# Reading a Basic Surface: A Minibinder against a Plant B-like Cyclin

The target is a B-like cyclin from Quercus, the oak genus; the chain used here may be one domain of it. Cyclins are best known as the activating partners of cyclin-dependent kinases.

Target sequence: MIYTAIDNFYLTDEHLKNSSSRKDSIDEDTETTLRIYGCDLIQESGILLKLPEAVATGQVLFHRFYCKKSFDRFNVKKFAASCLWLASKLEKSPRKARQVLIVFHRIECRMENLPIEHLEIGSQKYHDLKTDLNRTERHILKEMGFKYHNLKTDIY

The binder is a 91-residue minibinder.

Starting binder sequence: SLFEYTQGLYKRLPGMSDAEKSRTFDINMAMAKSLLAQLRALQATGDDSEETRAEIEELEDQIIMLIEMNGKLAVGDQPQELEDFVAEVNN

Predicted starting complex, target first:
């Protein structure tokens, strides 16, 4: 399936065949699985953060980014978090980076069937996650910065 | 950086005496009070730009890092002192 139920834009078969992931030998089934997983992360996080309008925007950013970039080179979990965080700013309902990181940590613990661990702000893990959130947001902005107004038009 | 400072303390923590913990707690509290004053001054400007929001968020994270570390250092009456400061920060 090249479309998801939560995706509000269309990818053609030709776009998917020529993706950077396919050039890195990631097959169609794996790419589809990763796209569904990333969209589910964005949706679950958006619900917990009370950002219903940012979910769709974040999912569009996610799909567009991975049309040009490979899942092998750009971690799906880190980019899902940054897509939602950036989407919250674009929808004028920004959340603090701390709030986004705590929610995604909780979701990761649940998805791994692990006890939910307290994420201390002073911990090395939090520091690394915050660094990654900012770094991955810059990657997304680079891919779409010169087309910012066009992106909003394409979504709506 | 404050992060590097607190990481150094996490590594030292198992070997610290109560006297060392108490002195370090007081130093951290002084730093946190200074950061809180900066935070309050920045909030009072009413500036809601993205740059100012990022500065506020960074100050908040720094204060929380010191509170978390002081929770591990506190001896004697210091747990109550920390609780009172947390209430002030949340006010």
């Amino acid at each position: 399936m090249i479309y998801t139920a939560i995706d509000n834009f269309y990818l053609t078969d030709e776009h998917l065949k020529n993706s950077s992931s396919r050039k890195d030998s990631i097959d169609e089934d794996t790419e589809t699985t990763l796209r569904i997983y990333g969209c589910d992360l964005i949706q679950e996080s958006g619900i917990l953060l009370k950002l219903p309008e940012a979910v769709a925007t974040g999912q569009v950013l996610f799909h567009r980014f991975y049309c040009k970039k490979s899942f092998d080179r750009f971690n799906v979990k880190k980019f899902a978090a940054s897509c939602l965080w950036l989407a919250s700013k674009l929808e004028k309902s920004p959340r603090k980076a701390r709030q986004v990181l705590i929610v995604f940590h909780r979701i990761e613990c649940r998805m791994e069937n692990l006890p939910i661990e307290h994420l201390e702000i002073g911990s090395q893990k939090y520091h690394d996650l915050k660094t990654d959130l900012n770094r991955t947001e810059r990657h997304i902005l680079k891919e779409m910065g010169f087309k910012y107004h066009n992106l909003k038009t394409d979504i709506y | 950086s404050l992060f590097e400072y607190t990481q150094g303390l996490y590594k030292r923590l198992p070997g610290m005496s109560d006297a060392e913990k108490s002195r370090t707690f007081d130093i951290n509290m002084a730093m946190a009070k200074s950061l809180l004053a900066q935070l309050r001054a920045l909030q009072a400007t009413g500036d809601d730009s993205e740059e100012t929001r990022a500065e506020i968020e960074e100050l908040e994270d720094q204060i929380i890092m010191l509170i978390e570390m002081n929770g591990k250092l506190a001896v004697g009456d210091q747990p109550q002192e920390l609780e009172d400061f947390v209430a002030e920060v949340n006010n």

The site poses a mixed chemical problem. Much of it is basic: K89, R98 and K130 lie in target helices, and R95 and K96 in a loop. Among these charges are greasy or flat surfaces, namely W85, P94, A97 and I121. A second loop, H118 to S123, offers exposed backbone and one acid, E120. A binder must answer positive charge, cover small hydrophobic patches and satisfy a polar loop, all at once.

The starting binder meets the site mainly with helix 3. There E50, E58, E60 and D61 pair with basic target residues, E57 lies against K96, and I64 and M65 cover the I121 region. E68 reaches the loop backbone and K72 pairs with the target's E120. Helix 1 adds F3, against Q124 and H127, and two polar contacts from Q7 and Y10.

Structures and verdicts alike are computed: each judgment of binding rests on a score for a predicted interface, and nothing here has been measured. Each candidate is compared with the template, the best design up to that point.

## 1. E50Q + E58L

This candidate carries two replacements in binder helix 3, E50Q and E58L, and it scores below the template, which stays unchanged. In the template, E50 forms a salt bridge with the target's K89, and E58 does the same with K130. After the change, Q50 rests against Y156 instead, and L58 has no lasting partner. M65, itself unaltered, also loses its contact with G122. The likely cause is the loss of negative charge opposite two lysines, though the pair cannot show which replacement costs more.

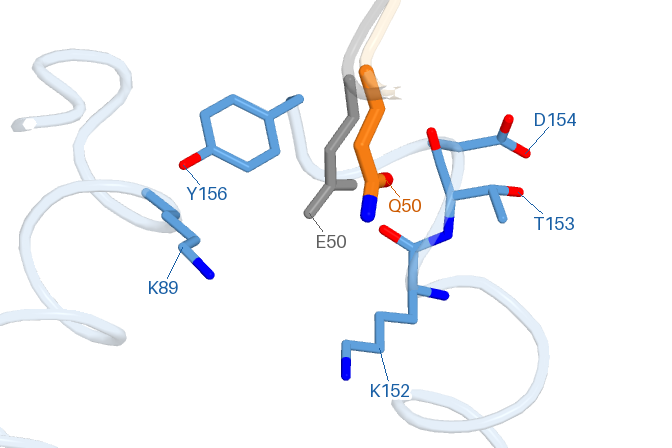
Close-up of E50Q near the target's K89 and Y156, with the old side chain in gray, the new one in orange and target residues in blue. These views use one predicted model apiece and draw its polar contacts as dashes; the discussion ignores those that don't recur across predictions.

## 2. L9I + A54Y

L9I in helix 1 is joined here to A54Y in helix 3. The candidate scores above the template and takes its place. Position 9 touches nothing on the target, before or after. Position 54 changes more visibly: A54 makes no contact, whereas Y54 hydrogen-bonds to the target's K89. Against that, Y10 gives up its hydrogen bond to E120. A plausible reading is that the larger, polar-tipped aromatic finds use for a position that was idle, but L9I was not tested apart from it.

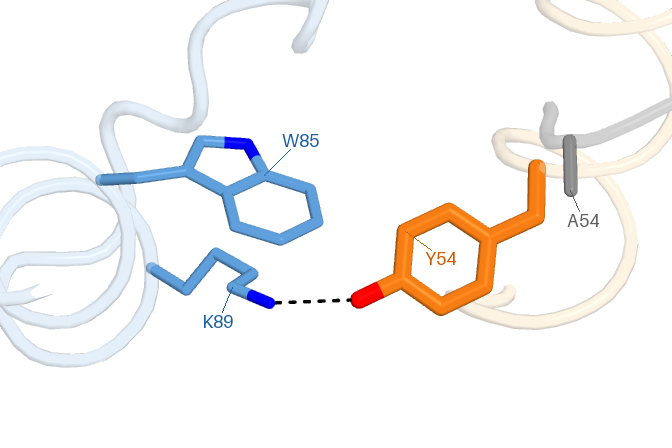
Close-up of A54Y beside the target's W85 and K89.

## 3. F3L + E50D

With F3L in helix 1 and E50D in helix 3, the candidate scores level with the template, and the template is kept. L3 still covers the target's H127 but no longer reaches Q124. E50, by now only grazing K89, becomes a D50 without a partner. Elsewhere D61 gains contact with Y126, while R53 loses P94. Both replacements are conservative, one keeping a hydrophobic side chain and the other a negative charge, which may be why so little changes.

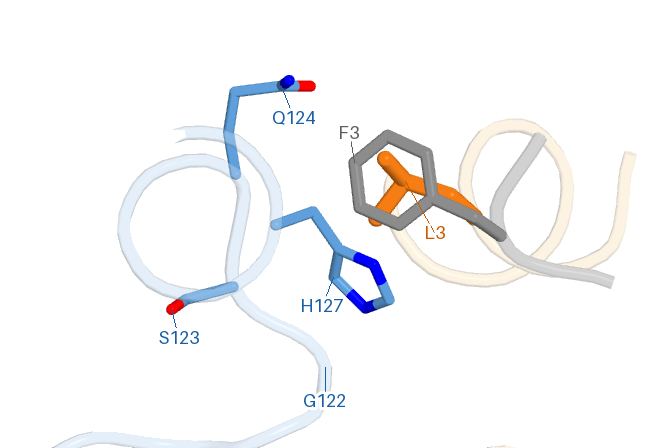
Close-up of F3L near the target's Q124 and H127.

## 4. E57H + E60P

Two glutamates of helix 3 are replaced together, E57H and E60P, and the candidate scores far below the template, which stands. In the template, E57 lies along the target's K96, and E60 forms salt bridges with K96 and R98. Neither H57 nor P60 can be placed reliably, so their new contacts are unknown. Proline is a poor fit inside a helix, and this probably contributes. The loss of two acids facing a basic stretch could matter too, and the pair does not separate these effects.

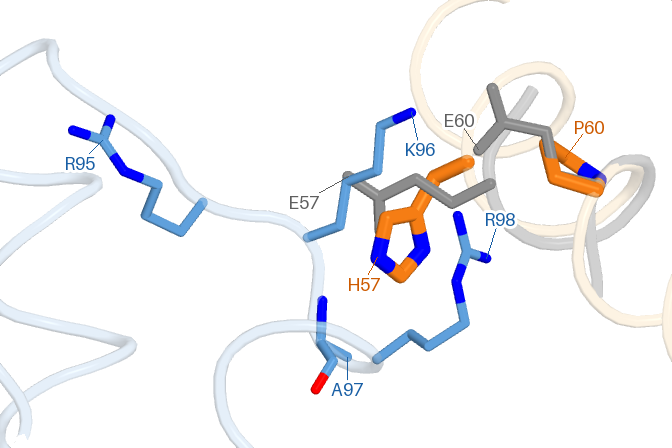
Close-up of E57H and E60P near the target's K96 and R98, with the variant laid onto the earlier design's pose.

## 5. N28L + E68Q

The replacements are N28L in helix 2 and E68Q in helix 3; the result scores far below the template, so neither is kept. Position 28 is away from the target in both versions. E68 is a curious residue: it sits close to a like charge, the target's E120, yet it also lies against I121 and hydrogen-bonds to the backbone of I121 and G122. Q68 removes the like-charge clash but only skims this loop, and M65 loses I121 as well. The lost hydrogen bonds probably outweigh any relief from repulsion, although N28L may contribute.

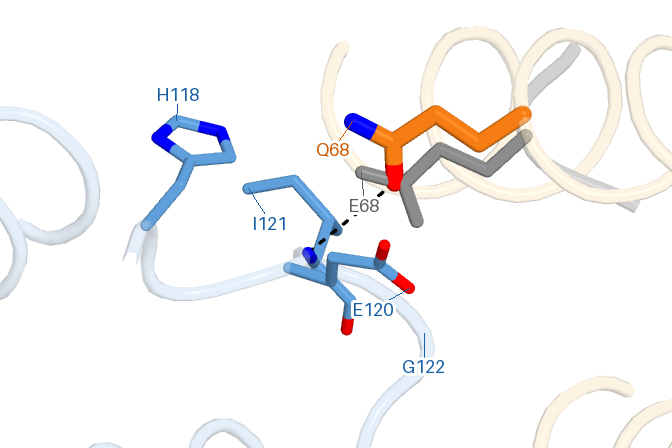
Close-up of E68Q at the target loop containing E120, I121 and G122.

## 6. F3T + Y54W

Here F3T in helix 1 accompanies Y54W in helix 3, and the candidate scores far below the template, which remains in use. F3 covers the target's Q124 and H127, while Y54 hydrogen-bonds to K89. The prediction gives no dependable position for T3 or W54. Threonine is smaller and more polar than phenylalanine, so poorer coverage of the target is a reasonable suspicion. Whether tryptophan at 54 also does harm cannot be told from this pair.

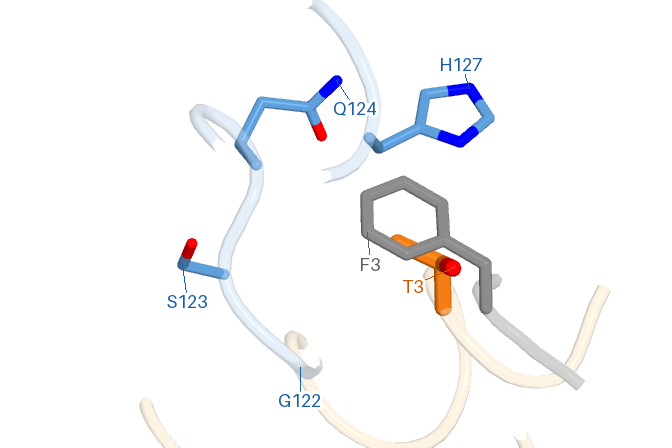
Close-up of F3T near the target's Q124 and H127.

## 7. Q7R + E68Q

Q7R in helix 1 is combined with E68Q in helix 3. Again the candidate scores far below the template, and it is set aside. Both original side chains serve the same target loop: Q7 hydrogen-bonds to the backbone of G122, and E68 to that of I121 and G122. Neither replacement settles into a trustworthy position. Disturbing two polar anchors of one loop may explain the drop, but the share of each is unresolved.

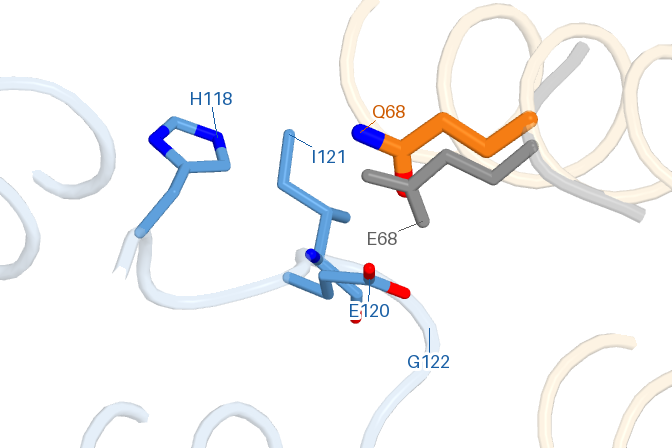
Close-up of E68Q near the target's E120, I121 and G122.

## 8. Y10K + R53F

This candidate joins Y10K in helix 1 to R53F in helix 3. It scores above the template and becomes the new one. Y10 had kept only slight contact with the target's E120 and G122, and K10 has none. R53 touched P94 alone, whereas F53 spreads over P94, R95 and K96. Nearby, E57 gains contact with A97 and hydrogen bonds to the backbone of A97 and R98, while D61 drops its hydrogen bond to Y126. An uncharged aromatic probably suits this proline-containing basic stretch better than another positive charge, though Y10K came along with it.

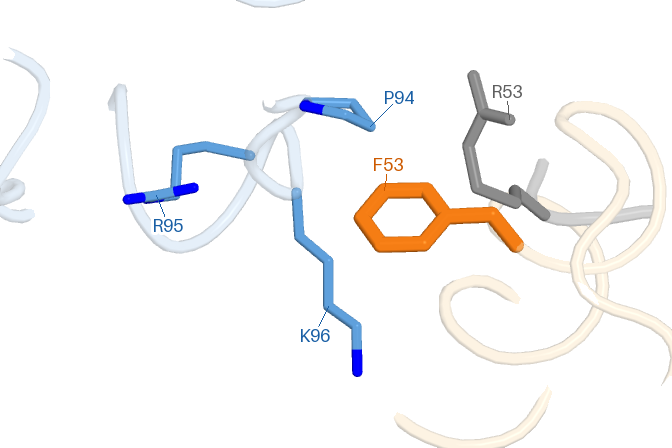
Close-up of R53F across the target's P94, R95 and K96.

## 9. F3M + E57V

F3M in helix 1 and E57V in helix 3 together give a candidate that scores far below the template. The template therefore keeps F3, against the target's Q124 and H127, and E57, which touches K96 and A97 and hydrogen-bonds to the backbone of A97 and R98. No reliable placement emerges for M3 or V57. Valine's side chain has neither charge nor hydrogen-bonding ability, so it cannot replace what E57 does; that is the likelier problem, but F3M is not cleared.

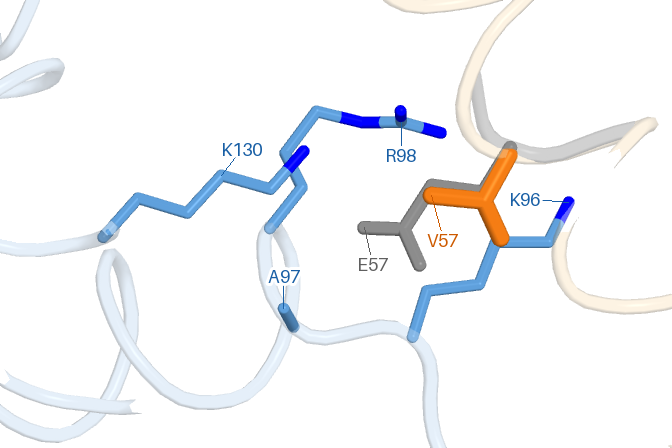
Close-up of E57V near the target's K96, A97 and R98, with the variant laid onto the earlier design's pose.

## 10. F53L

A single replacement, F53L in helix 3, scores below the template, and F53 is retained. F53 covers the target's P94, R95 and K96; L53 holds none of them. The neighboring Y54 also loses its contact with W85. Because nothing else was altered, the drop belongs to this position. Leucine is hydrophobic too, so greasiness alone seems insufficient, and the larger aromatic ring appears to be what the surface rewards.

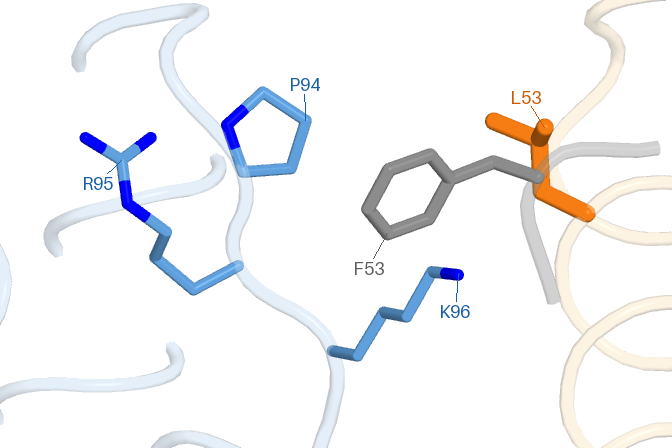
Close-up of F53L near the target's P94, R95 and K96.

## 11. T6N

T6N, alone in helix 1, scores level with the template, which is left as it was. Neither T6 nor N6 contacts the target. Exchanging one small polar side chain for another, away from the interface, would be expected to matter little.

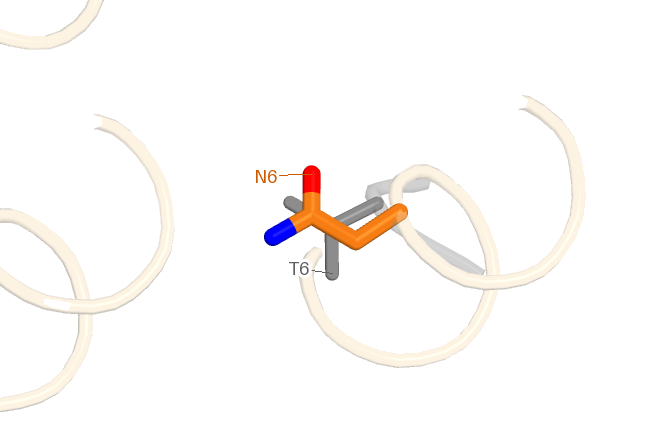
Close-up of T6N, where no target residue lies close enough to be drawn.

## 12. Y54V + E58K

Both replacements, Y54V and E58K, fall in helix 3, and the candidate scores far below the template. Neither is carried forward. Y54 lies against the target's W85 and K89, and E58 forms a salt bridge with K130. V54 and K58 make no lasting contact. E58K reverses a charge and sets lysine toward lysine, so repulsion is a likely factor; losing the tyrosine's aromatic surface may add to it.

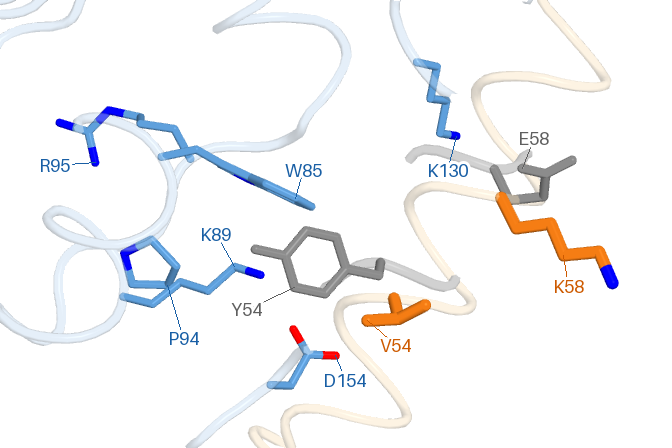
Close-up of Y54V and E58K near the target's W85, K89 and K130.

## 13. D61N + E68Y

D61N and E68Y, both in helix 3, bring the candidate far below the template in score, and the template persists. D61 forms salt bridges with the target's R98 and K130 and touches I121. E68 lies against E120 and I121 and hydrogen-bonds to the backbone of I121 and G122. Neither new side chain has a pose that can be trusted. Each replacement removes a negative charge, a plausible loss beside R98 and K130, but the two effects remain entangled.

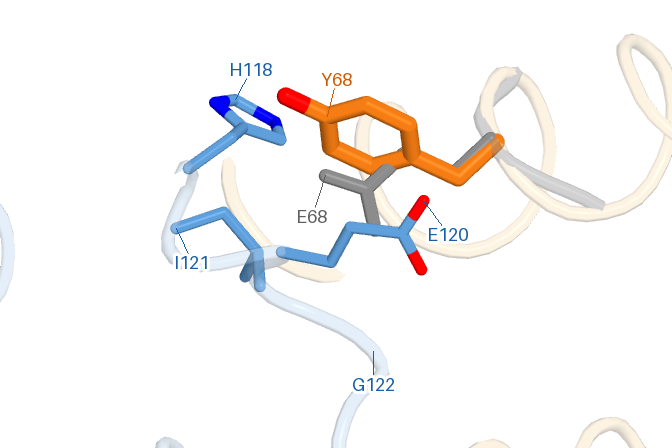
Close-up of E68Y near the target's E120, I121 and G122, with the variant laid onto the earlier design's pose.

## 14. E58L + M65A

E58L and M65A, again in helix 3, produce a candidate that scores far below the template, so E58 and M65 both stay. L58 loses the salt bridge with the target's K130. M65 covers I121 and G122, whereas the much smaller A65 only brushes G122. D61 gains a hydrogen bond to Y126, but Y54 loses W85. Lost charge pairing and lost hydrophobic coverage both fit the result, in unknown proportion.

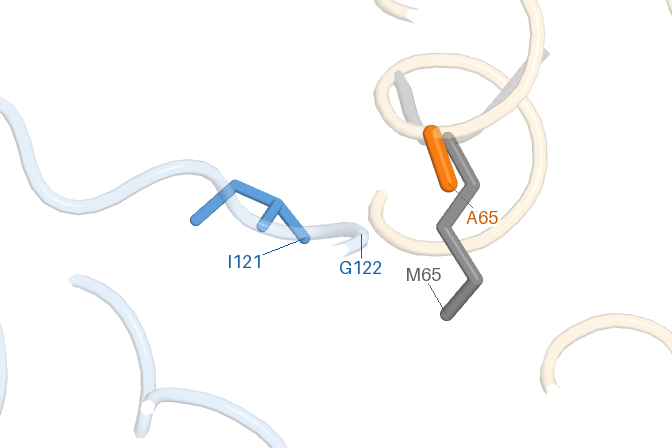
Close-up of M65A near the target's I121 and G122.

## 15. F3A + E68L

Combining F3A in helix 1 with E68L in helix 3 gives a candidate that scores far below the template, which is unchanged. F3 had covered the target's Q124 and H127, and E68 had hydrogen-bonded to the backbone of I121 and G122. The new side chains cannot be positioned with confidence. Alanine offers little surface and leucine no hydrogen bond, so either could be responsible.

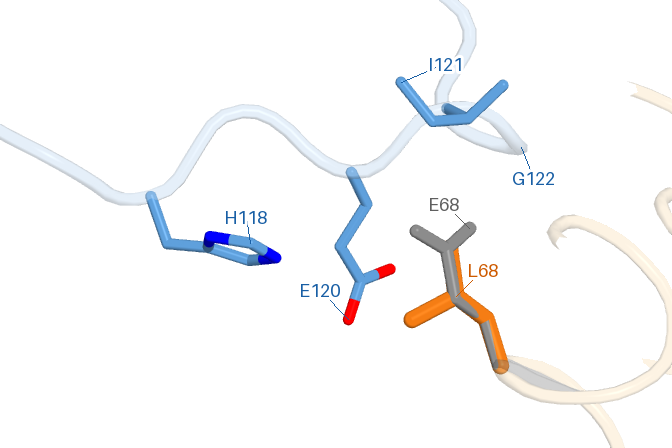
Close-up of E68L near the target's E120, I121 and G122, with the variant laid onto the earlier design's pose.

## 16. Q62E

Q62E, a lone replacement in helix 3, scores above the template and supersedes it. Position 62 touches no target residue in either form, so direct contacts do not explain the gain. One more negative charge on a helix facing a basic surface might help at longer range, but that is only an inference.

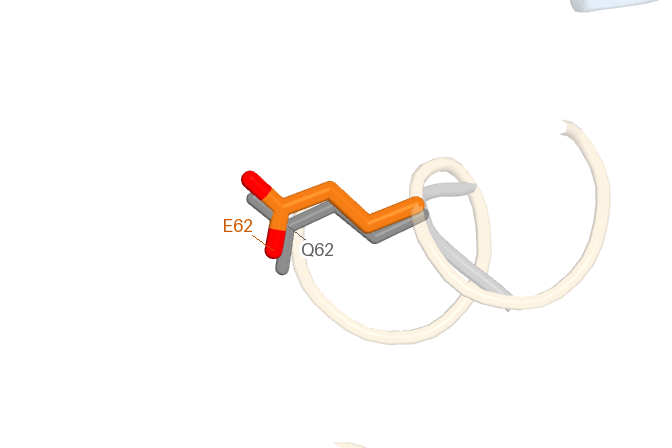
Close-up of Q62E, where no target residue lies close enough to be drawn.

## The final design

The best design is this last candidate, which carries L9I, Y10K, R53F, A54Y and Q62E. It scores far above the starting binder, and its interface is predicted with confidence.

Final binder sequence: SLFEYTQGIKKRLPGMSDAEKSRTFDINMAMAKSLLAQLRALQATGDDSEETFYEIEELEDEIIMLIEMNGKLAVGDQPQELEDFVAEVNN

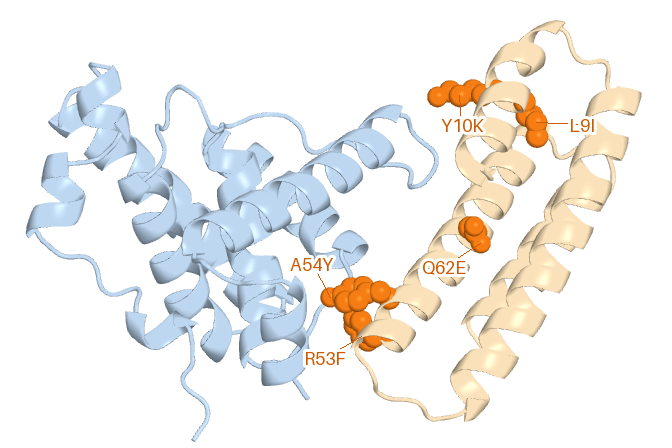
The whole final complex, with the target in pale blue, the binder in pale orange and the side chains that differ from the start as orange spheres.

## What this target wants from a binder

The predictions favor an acidic helix 3 with aromatic residues near one end of its contact surface. F53 has the clearest support: covering the target's P94, R95 and K96 calls for an aromatic, since leucine alone lowers the score. Y54 fits beside W85 and K89; valine and tryptophan there both appeared in candidates that fell far short, though never alone.

Acids belong opposite the basic residues: E58 and D61 toward K130, E60 and D61 toward R98, and E57 along K96 and A97. Neutral or reversed replacements at these positions always accompanied a lower score, but always in pairs. Position 50 seems more tolerant, with aspartate harmless in its pairing. Q62E, tested alone, suggests that added negative charge can help even without contact.

At the 120s loop, E68 is best kept despite its closeness to E120. Glutamine, tyrosine and leucine all came with large losses, again never in isolation. M65 should probably stay large and hydrophobic over I121. At position 3, phenylalanine is the safe choice: leucine was tolerated, while threonine, methionine and alanine appeared only in failing pairs.

What to avoid, then, is stripping acids from helix 3, placing lysine opposite K130, putting proline within the helix, or shrinking the side chains that cover the target's hydrophobic patches.